Minibinder variants against Golgi phosphoprotein 3

The target is Golgi phosphoprotein 3 (GPP34) from Micromonosporaceae.

Target sequence: MELSLAEQLVLLSYDDATGRPLVPINHIDCGIEGAVLLSLANAGRIVIRRGHVEVADHTPTGDPSQDAALDEISDDNKGHAPDWWIYHLASPHHRQRLLDNLVGKGVLRREDHRVVGVFHRPRYPMIDPTAEKAMVDRIRNVVNRIAEPDRDSVSLLALSHTMLLDRHYFPEINHDDMRHRVMELAEGEWAAPAVGKVIYAMNMAVMAAITGGIASSSTAAVSAT

Starting binder: STPEEDMKLINELLQFVKDHFGPNAMSKKDRAYVDMNVADGFYDDAIDKLADVLLRLEAEAKQ

The predicted pose of the binder on its target:
Amino acid sequence: MELSLAEQLVLLSYDDATGRPLVPINHIDCGIEGAVLLSLANAGRIVIRRGHVEVADHTPTGDPSQDAALDEISDDNKGHAPDWWIYHLASPHHRQRLLDNLVGKGVLRREDHRVVGVFHRPRYPMIDPTAEKAMVDRIRNVVNRIAEPDRDSVSLLALSHTMLLDRHYFPEINHDDMRHRVMELAEGEWAAPAVGKVIYAMNMAVMAAITGGIASSSTAAVSAT
Amino acid sequence: STPEEDMKLINELLQFVKDHFGPNAMSKKDRAYVDMNVADGFYDDAIDKLADVLLRLEAEAKQ
Repeated sequence: MELSLAEQLVLLSYDDATGRPLVPINHIDCGIEGAVLLSLANAGRIVIRRGHVEVADHTPTGDPSQDAALDEISDDNKGHAPDWWIYHLASPHHRQRLLDNLVGKGVLRREDHRVVGVFHRPRYPMIDPTAEKAMVDRIRNVVNRIAEPDRDSVSLLALSHTMLLDRHYFPEINHDDMRHRVMELAEGEWAAPAVGKVIYAMNMAVMAAITGGIASSSTAAVSAT
Repeated sequence: STPEEDMKLINELLQFVKDHFGPNAMSKKDRAYVDMNVADGFYDDAIDKLADVLLRLEAEAKQ
């Protein structure tokens, strides 16, 4: 089964049995957009120049999430940093569409749980954990130096670490050891230096978007009114 | 959903907890989590916490 980086992160973000989020939903939304931007960068569609996201090649990737983001970046005349784009693109609608895609692919099922009155909370328990287990085992082998790093595995690991998902899947690995390994891979001689720099930059942008929501209380208050 | 719709739901759920389970049914920790996420604009996290609180209170009331 072929899953985008964003779909892989969404899959890892929900508990297999209960279908509840494993981390705050704002981390999931920021991680999704970090994965979209990193996928575009890995595909040569965007670059970071002088701290701004710029289109290098407007050719569609064929992924609706990536191509929508690429079009928005292409239409922008002002230039913005990656964390601005993550915040700008993050939405519950996009997360729900990716969850619906995973349901349509037979990876998850949707349960609507009545809480009170007409208020329902959807859950997304896993139907078949085989794909997730393969993803987690692949990452574990890269972390433990059993398998050679590759762009997709290092991208997923780094984003999962930034979102604090890694402690749920790798409890046997000391937190400081994991942090060190992620940084080592992002500095990585395993690939051209530009690959490591992009992975590092997007993860810093995800972290900034997550924390910037707290620092942007005045912006959130305006949006709330 | 819009921020206005989300805030309306959050306020309705907070009132429901108060009306059906009492003014002190929700722990100070859970209320602070809701309030912090609302202040930061993370309405889905506030709603998710309220849903968990309501499910727990309903389960406790059946016992």

All structures and binding effects described here are computed predictions, not experimental measurements.

Problem: What does L55D, in binder helix 3, do to the starting design?

Solution: It is predicted to be tolerated, without gain, and is not kept. Leucine rests against target V115, whereas aspartate forms salt bridges with target R20 and R123 and a hydrogen bond with H113. The polar gains may only offset the lost packing.

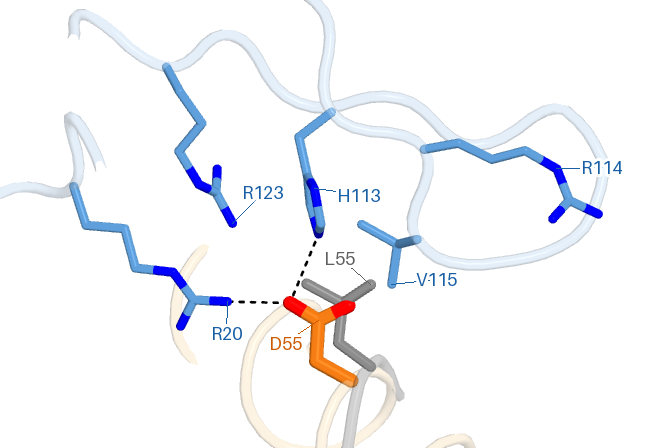
L55D, with the old side chain gray, the new one orange, and target R20, H113, V115 and R123 blue. The close-ups each come from a single predicted structure, whose polar contacts are dashed; some don't hold up in repeat predictions, and the text doesn't count them.

Problem: How does the binder fare with D40K in helix 2 and D48E in helix 3 together?

Solution: The pair is predicted to be highly advantageous, giving the best design so far. Binder D40 only grazes the target, while K40 lies against target G213. The longer E48 keeps its contact with target I25 and reaches the positive charges of R121 and R123. Neither mutation can be credited alone.

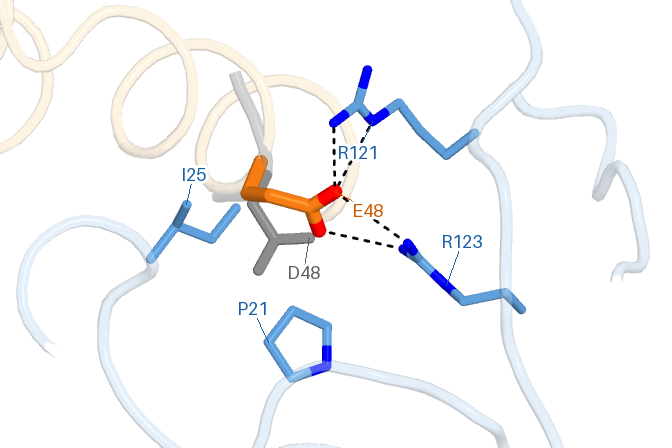
D48E beside target P21, I25, R121 and R123.

Problem: What follows from L9Y in binder helix 1?

Solution: This candidate is predicted to be harmful, so leucine stays. Tyrosine still touches target F119 and adds a hydrogen bond to the target backbone at H120. However, binder I47 and A51 lose contact with F119, suggesting that the larger ring disturbs nearby packing.

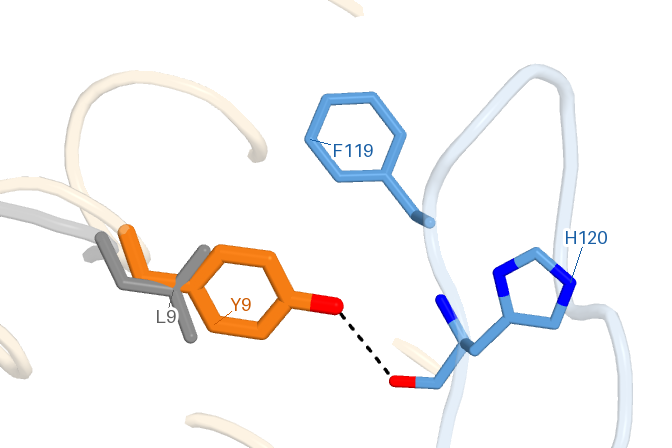
L9Y with target F119 and H120.

Problem: What if binder helix 3 takes E48S?

Solution: The prediction is damaging, and E48 remains. Serine is short and uncharged, so it loses the salt bridges to target R121 and R123 and scarcely reaches I25. Those interactions probably explain the value of glutamate here.

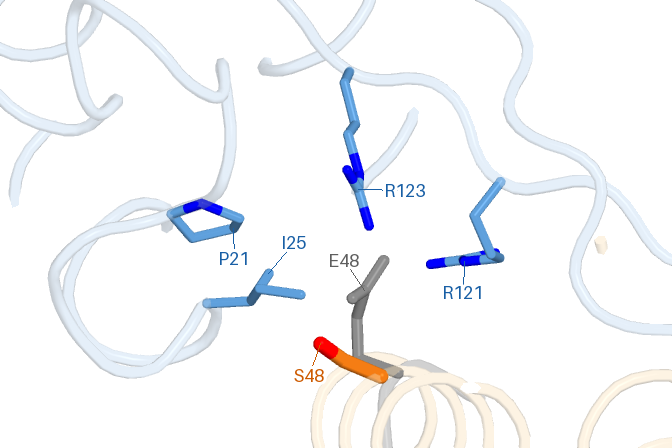
E48S near target P21, I25, R121 and R123.

Problem: How does F42I, in a binder loop, compare with the best design so far?

Solution: It is predicted to be harmless but no better, and is not adopted. Phenylalanine touches target N26 and G213, isoleucine only N26, so the ring seems dispensable.

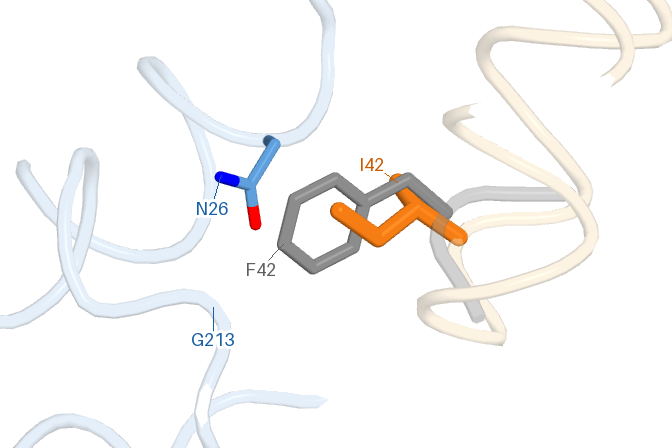
F42I with target N26 and G213.

Problem: What is the effect of L55E in binder helix 3?

Solution: Glutamate is predicted to be helpful and is carried forward. It keeps leucine's contact with target V115 while adding a salt bridge to R20 and a hydrogen bond to H113. An acid plausibly suits these polar neighbours, although aspartate brings no gain in the starting design.

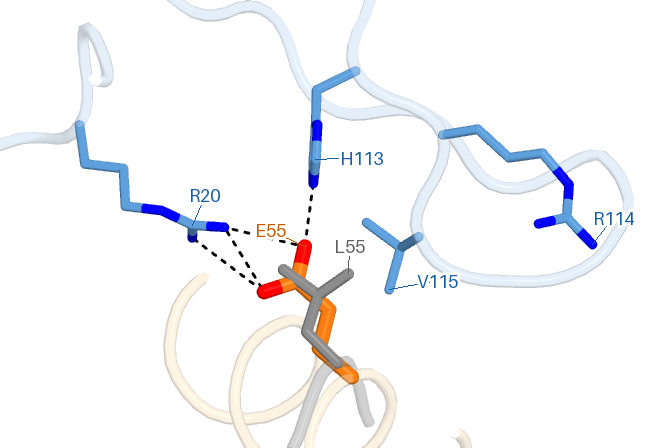
L55E among target R20, H113, R114 and V115.

Problem: What happens with E48W in the same helix?

Solution: Tryptophan is predicted to be damaging and is dropped. It lies against target P21, I25 and R121, but cannot form glutamate's salt bridges with R121 and R123. As with serine, the missing charge is a likely cause.

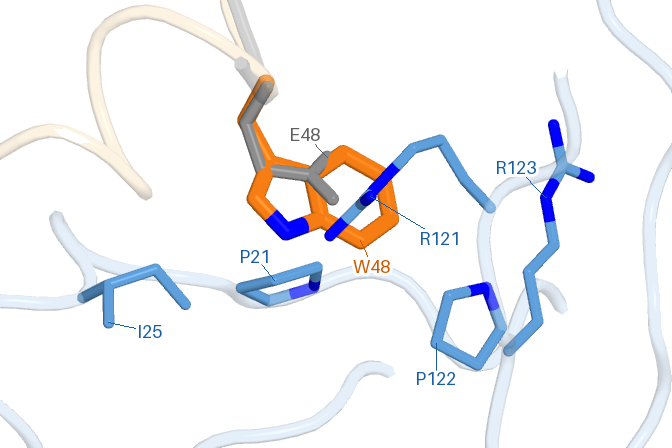
E48W beside target P21, I25, R121 and R123.

Problem: How does E58W, toward the end of binder helix 3, perform?

Solution: A harmful effect is predicted, so E58 stays. Both side chains touch target V116, and binder K40 and F42 even gain contacts with target I214 and G213, respectively. The contacts do not explain this result.

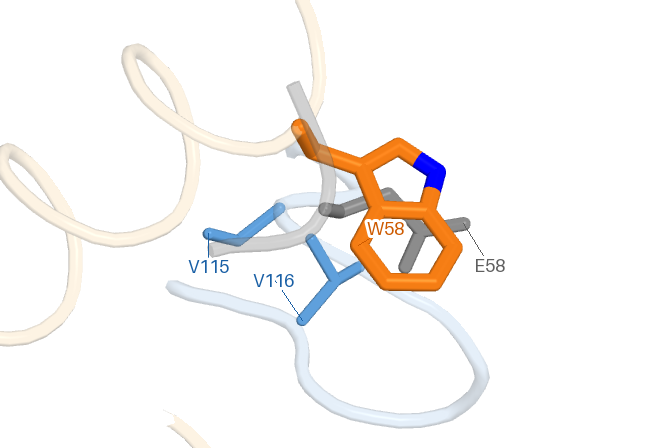
E58W with target V115 and V116.

Problem: What comes of I47L in binder helix 3?

Solution: This candidate is predicted to be advantageous and becomes the best design so far. Either isomer touches target F119 and R121, but now binder D44 pairs with R121 and binder L54 regains contact with target V115. Different branching may let the neighbours settle better.

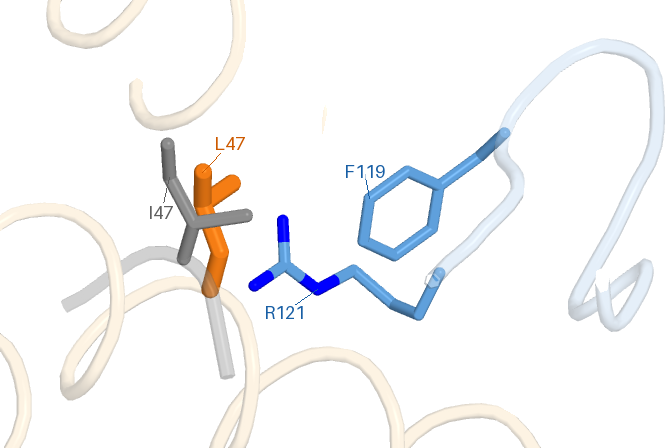
I47L next to target F119 and R121.

Problem: What does E55D change in binder helix 3?

Solution: The shorter acid is predicted to be tolerated, with no advantage, so E55 is retained. Both acids form the salt bridge to target R20 and the hydrogen bond to H113. In this background, those bonds appear to matter more than length.

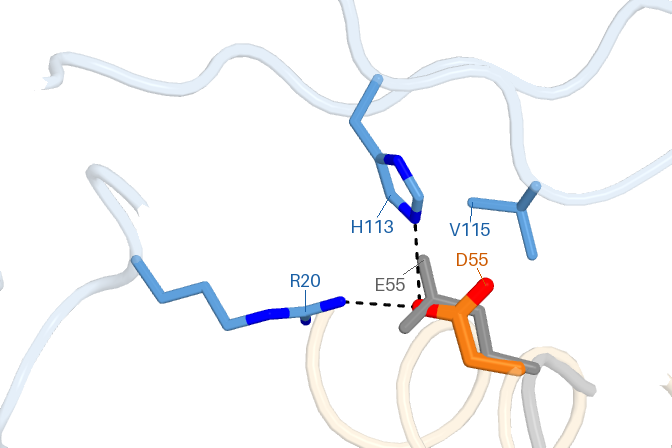
E55D with target R20, H113 and V115.

Problem: How does the binder respond to A51Y in helix 3?

Solution: The mutation is predicted to be harmful and is set aside. Alanine fits against target V115 and F119, and tyrosine extends to R121 as well. Binder D44 loses its salt bridge to R121, and binder L47 its contacts with F119 and R121, which suggests crowding.

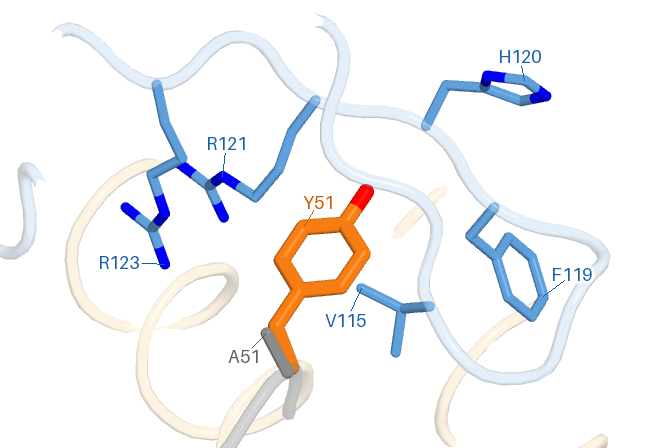
A51Y among target V115, F119, H120, R121 and R123.

Problem: What about D45F, early in binder helix 3?

Solution: It is predicted to be severely damaging, and D45 is kept. Aspartate nestles against target P24 and I25 and hydrogen bonds to the backbone of I25 and N26. Phenylalanine's side chain cannot make those bonds, and this candidate cannot be placed reliably on the target, so D45 is probably an anchor.

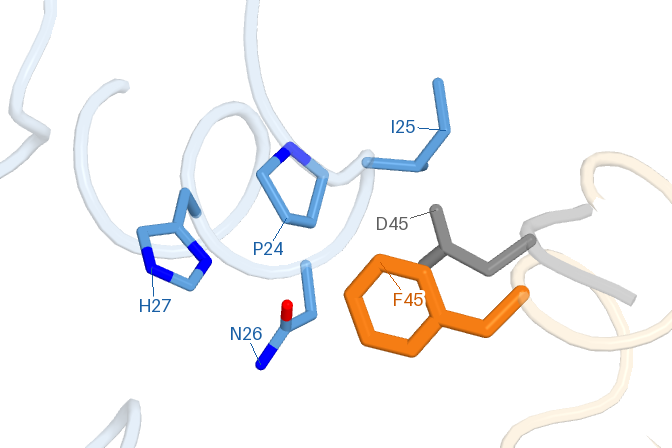
D45F with target P24, I25, N26 and H27.

Problem: Where does A51E, also in helix 3, leave the binder?

Solution: The result is predicted to be very harmful, so alanine stays. Glutamate gains salt bridges to target R20, R121 and R123 and a hydrogen bond to H113. Yet binder positions 47, 51 and 54 all lose contact with target F119. Like tyrosine, it may be too large here, and the new charge pairs apparently cannot repay the lost packing.

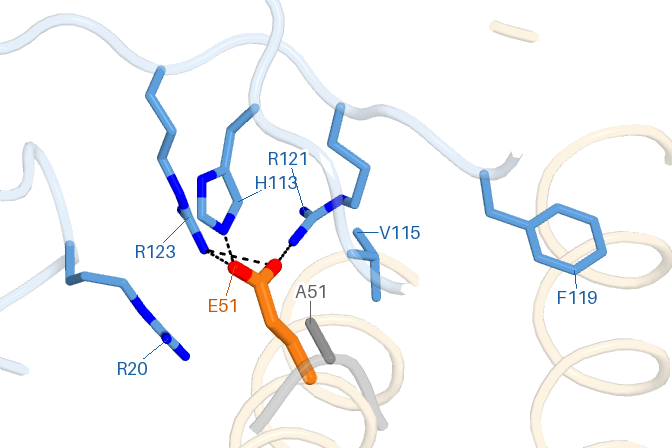
A51E amid target R20, H113, V115, F119, R121 and R123.

Problem: What results from L13M in binder helix 1?

Solution: Methionine is predicted to be helpful and joins the best design so far. Like leucine, it touches target F119. Binder E12 and F16 now meet that ring while binder L47 and A51 leave it, and F16 also reaches target V118. The flexible side chain may help helix 1 fit this hydrophobic patch.

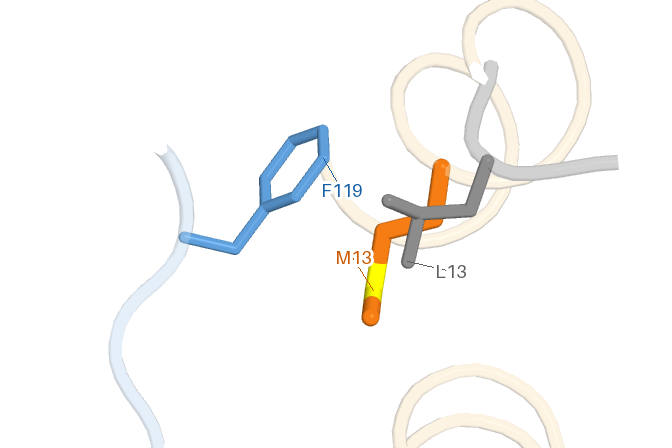
L13M beside target F119.

Problem: How do L47W and E58H act together in binder helix 3?

Solution: The combination is predicted to be damaging, and neither is kept. Binder L47 touches only target R121, whereas tryptophan also spreads over V115, F119 and H120. Histidine, like glutamate, touches target V116. Binder E48 loses its salt bridge to R121 and binder E12 its contact with F119, perhaps through crowding, but the two mutations' effects cannot be separated.

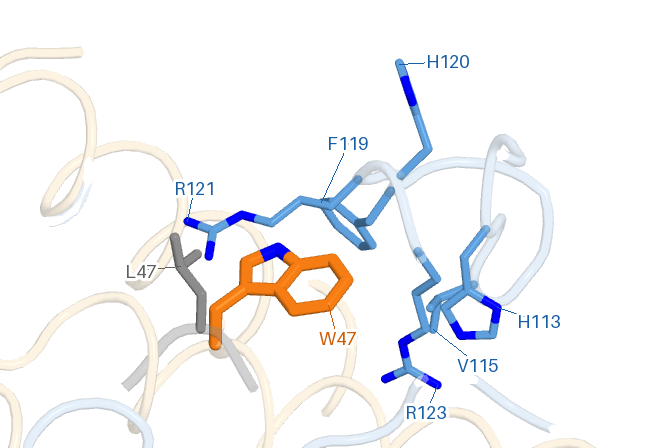
L47W with target V115, F119, H120 and R121.

The best design overall carries L13M, D40K, I47L, D48E and L55E, a set predicted to be highly advantageous over the start.

Final binder: STPEEDMKLINEMLQFVKDHFGPNAMSKKDRAYVDMNVAKGFYDDALEKLADVLERLEAEAKQ

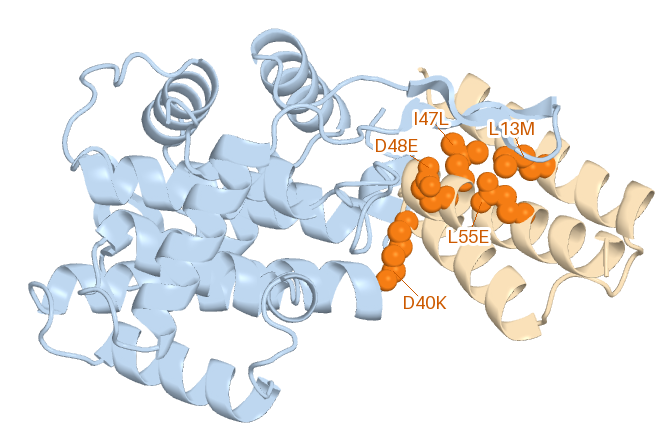
The final complex, with the target pale blue, the binder pale orange and the side chains that differ from the start as orange spheres.

The predictions favor acids along binder helix 3: D45 against the target backbone at I25 and N26, D44 facing target R95 and R121, E48 reaching R121 and R123, and D52 and either acid at 55 facing R20. They also favor hydrophobic cover for target V115, V116, V118 and F119, supplied by binder L9, M13, F16, A51 and L54. Leucine is preferred at binder position 47, while 42 accepts phenylalanine or isoleucine. Binder K40 meets target G213, though its separate contribution is untested.

In the binder, the predictions argue against replacing D45 with a hydrophobic ring, removing the charge at 48, enlarging A51, or placing large aromatics at 9, 58 and possibly 47. Added contacts tend not to pay when they displace existing packing or salt bridges.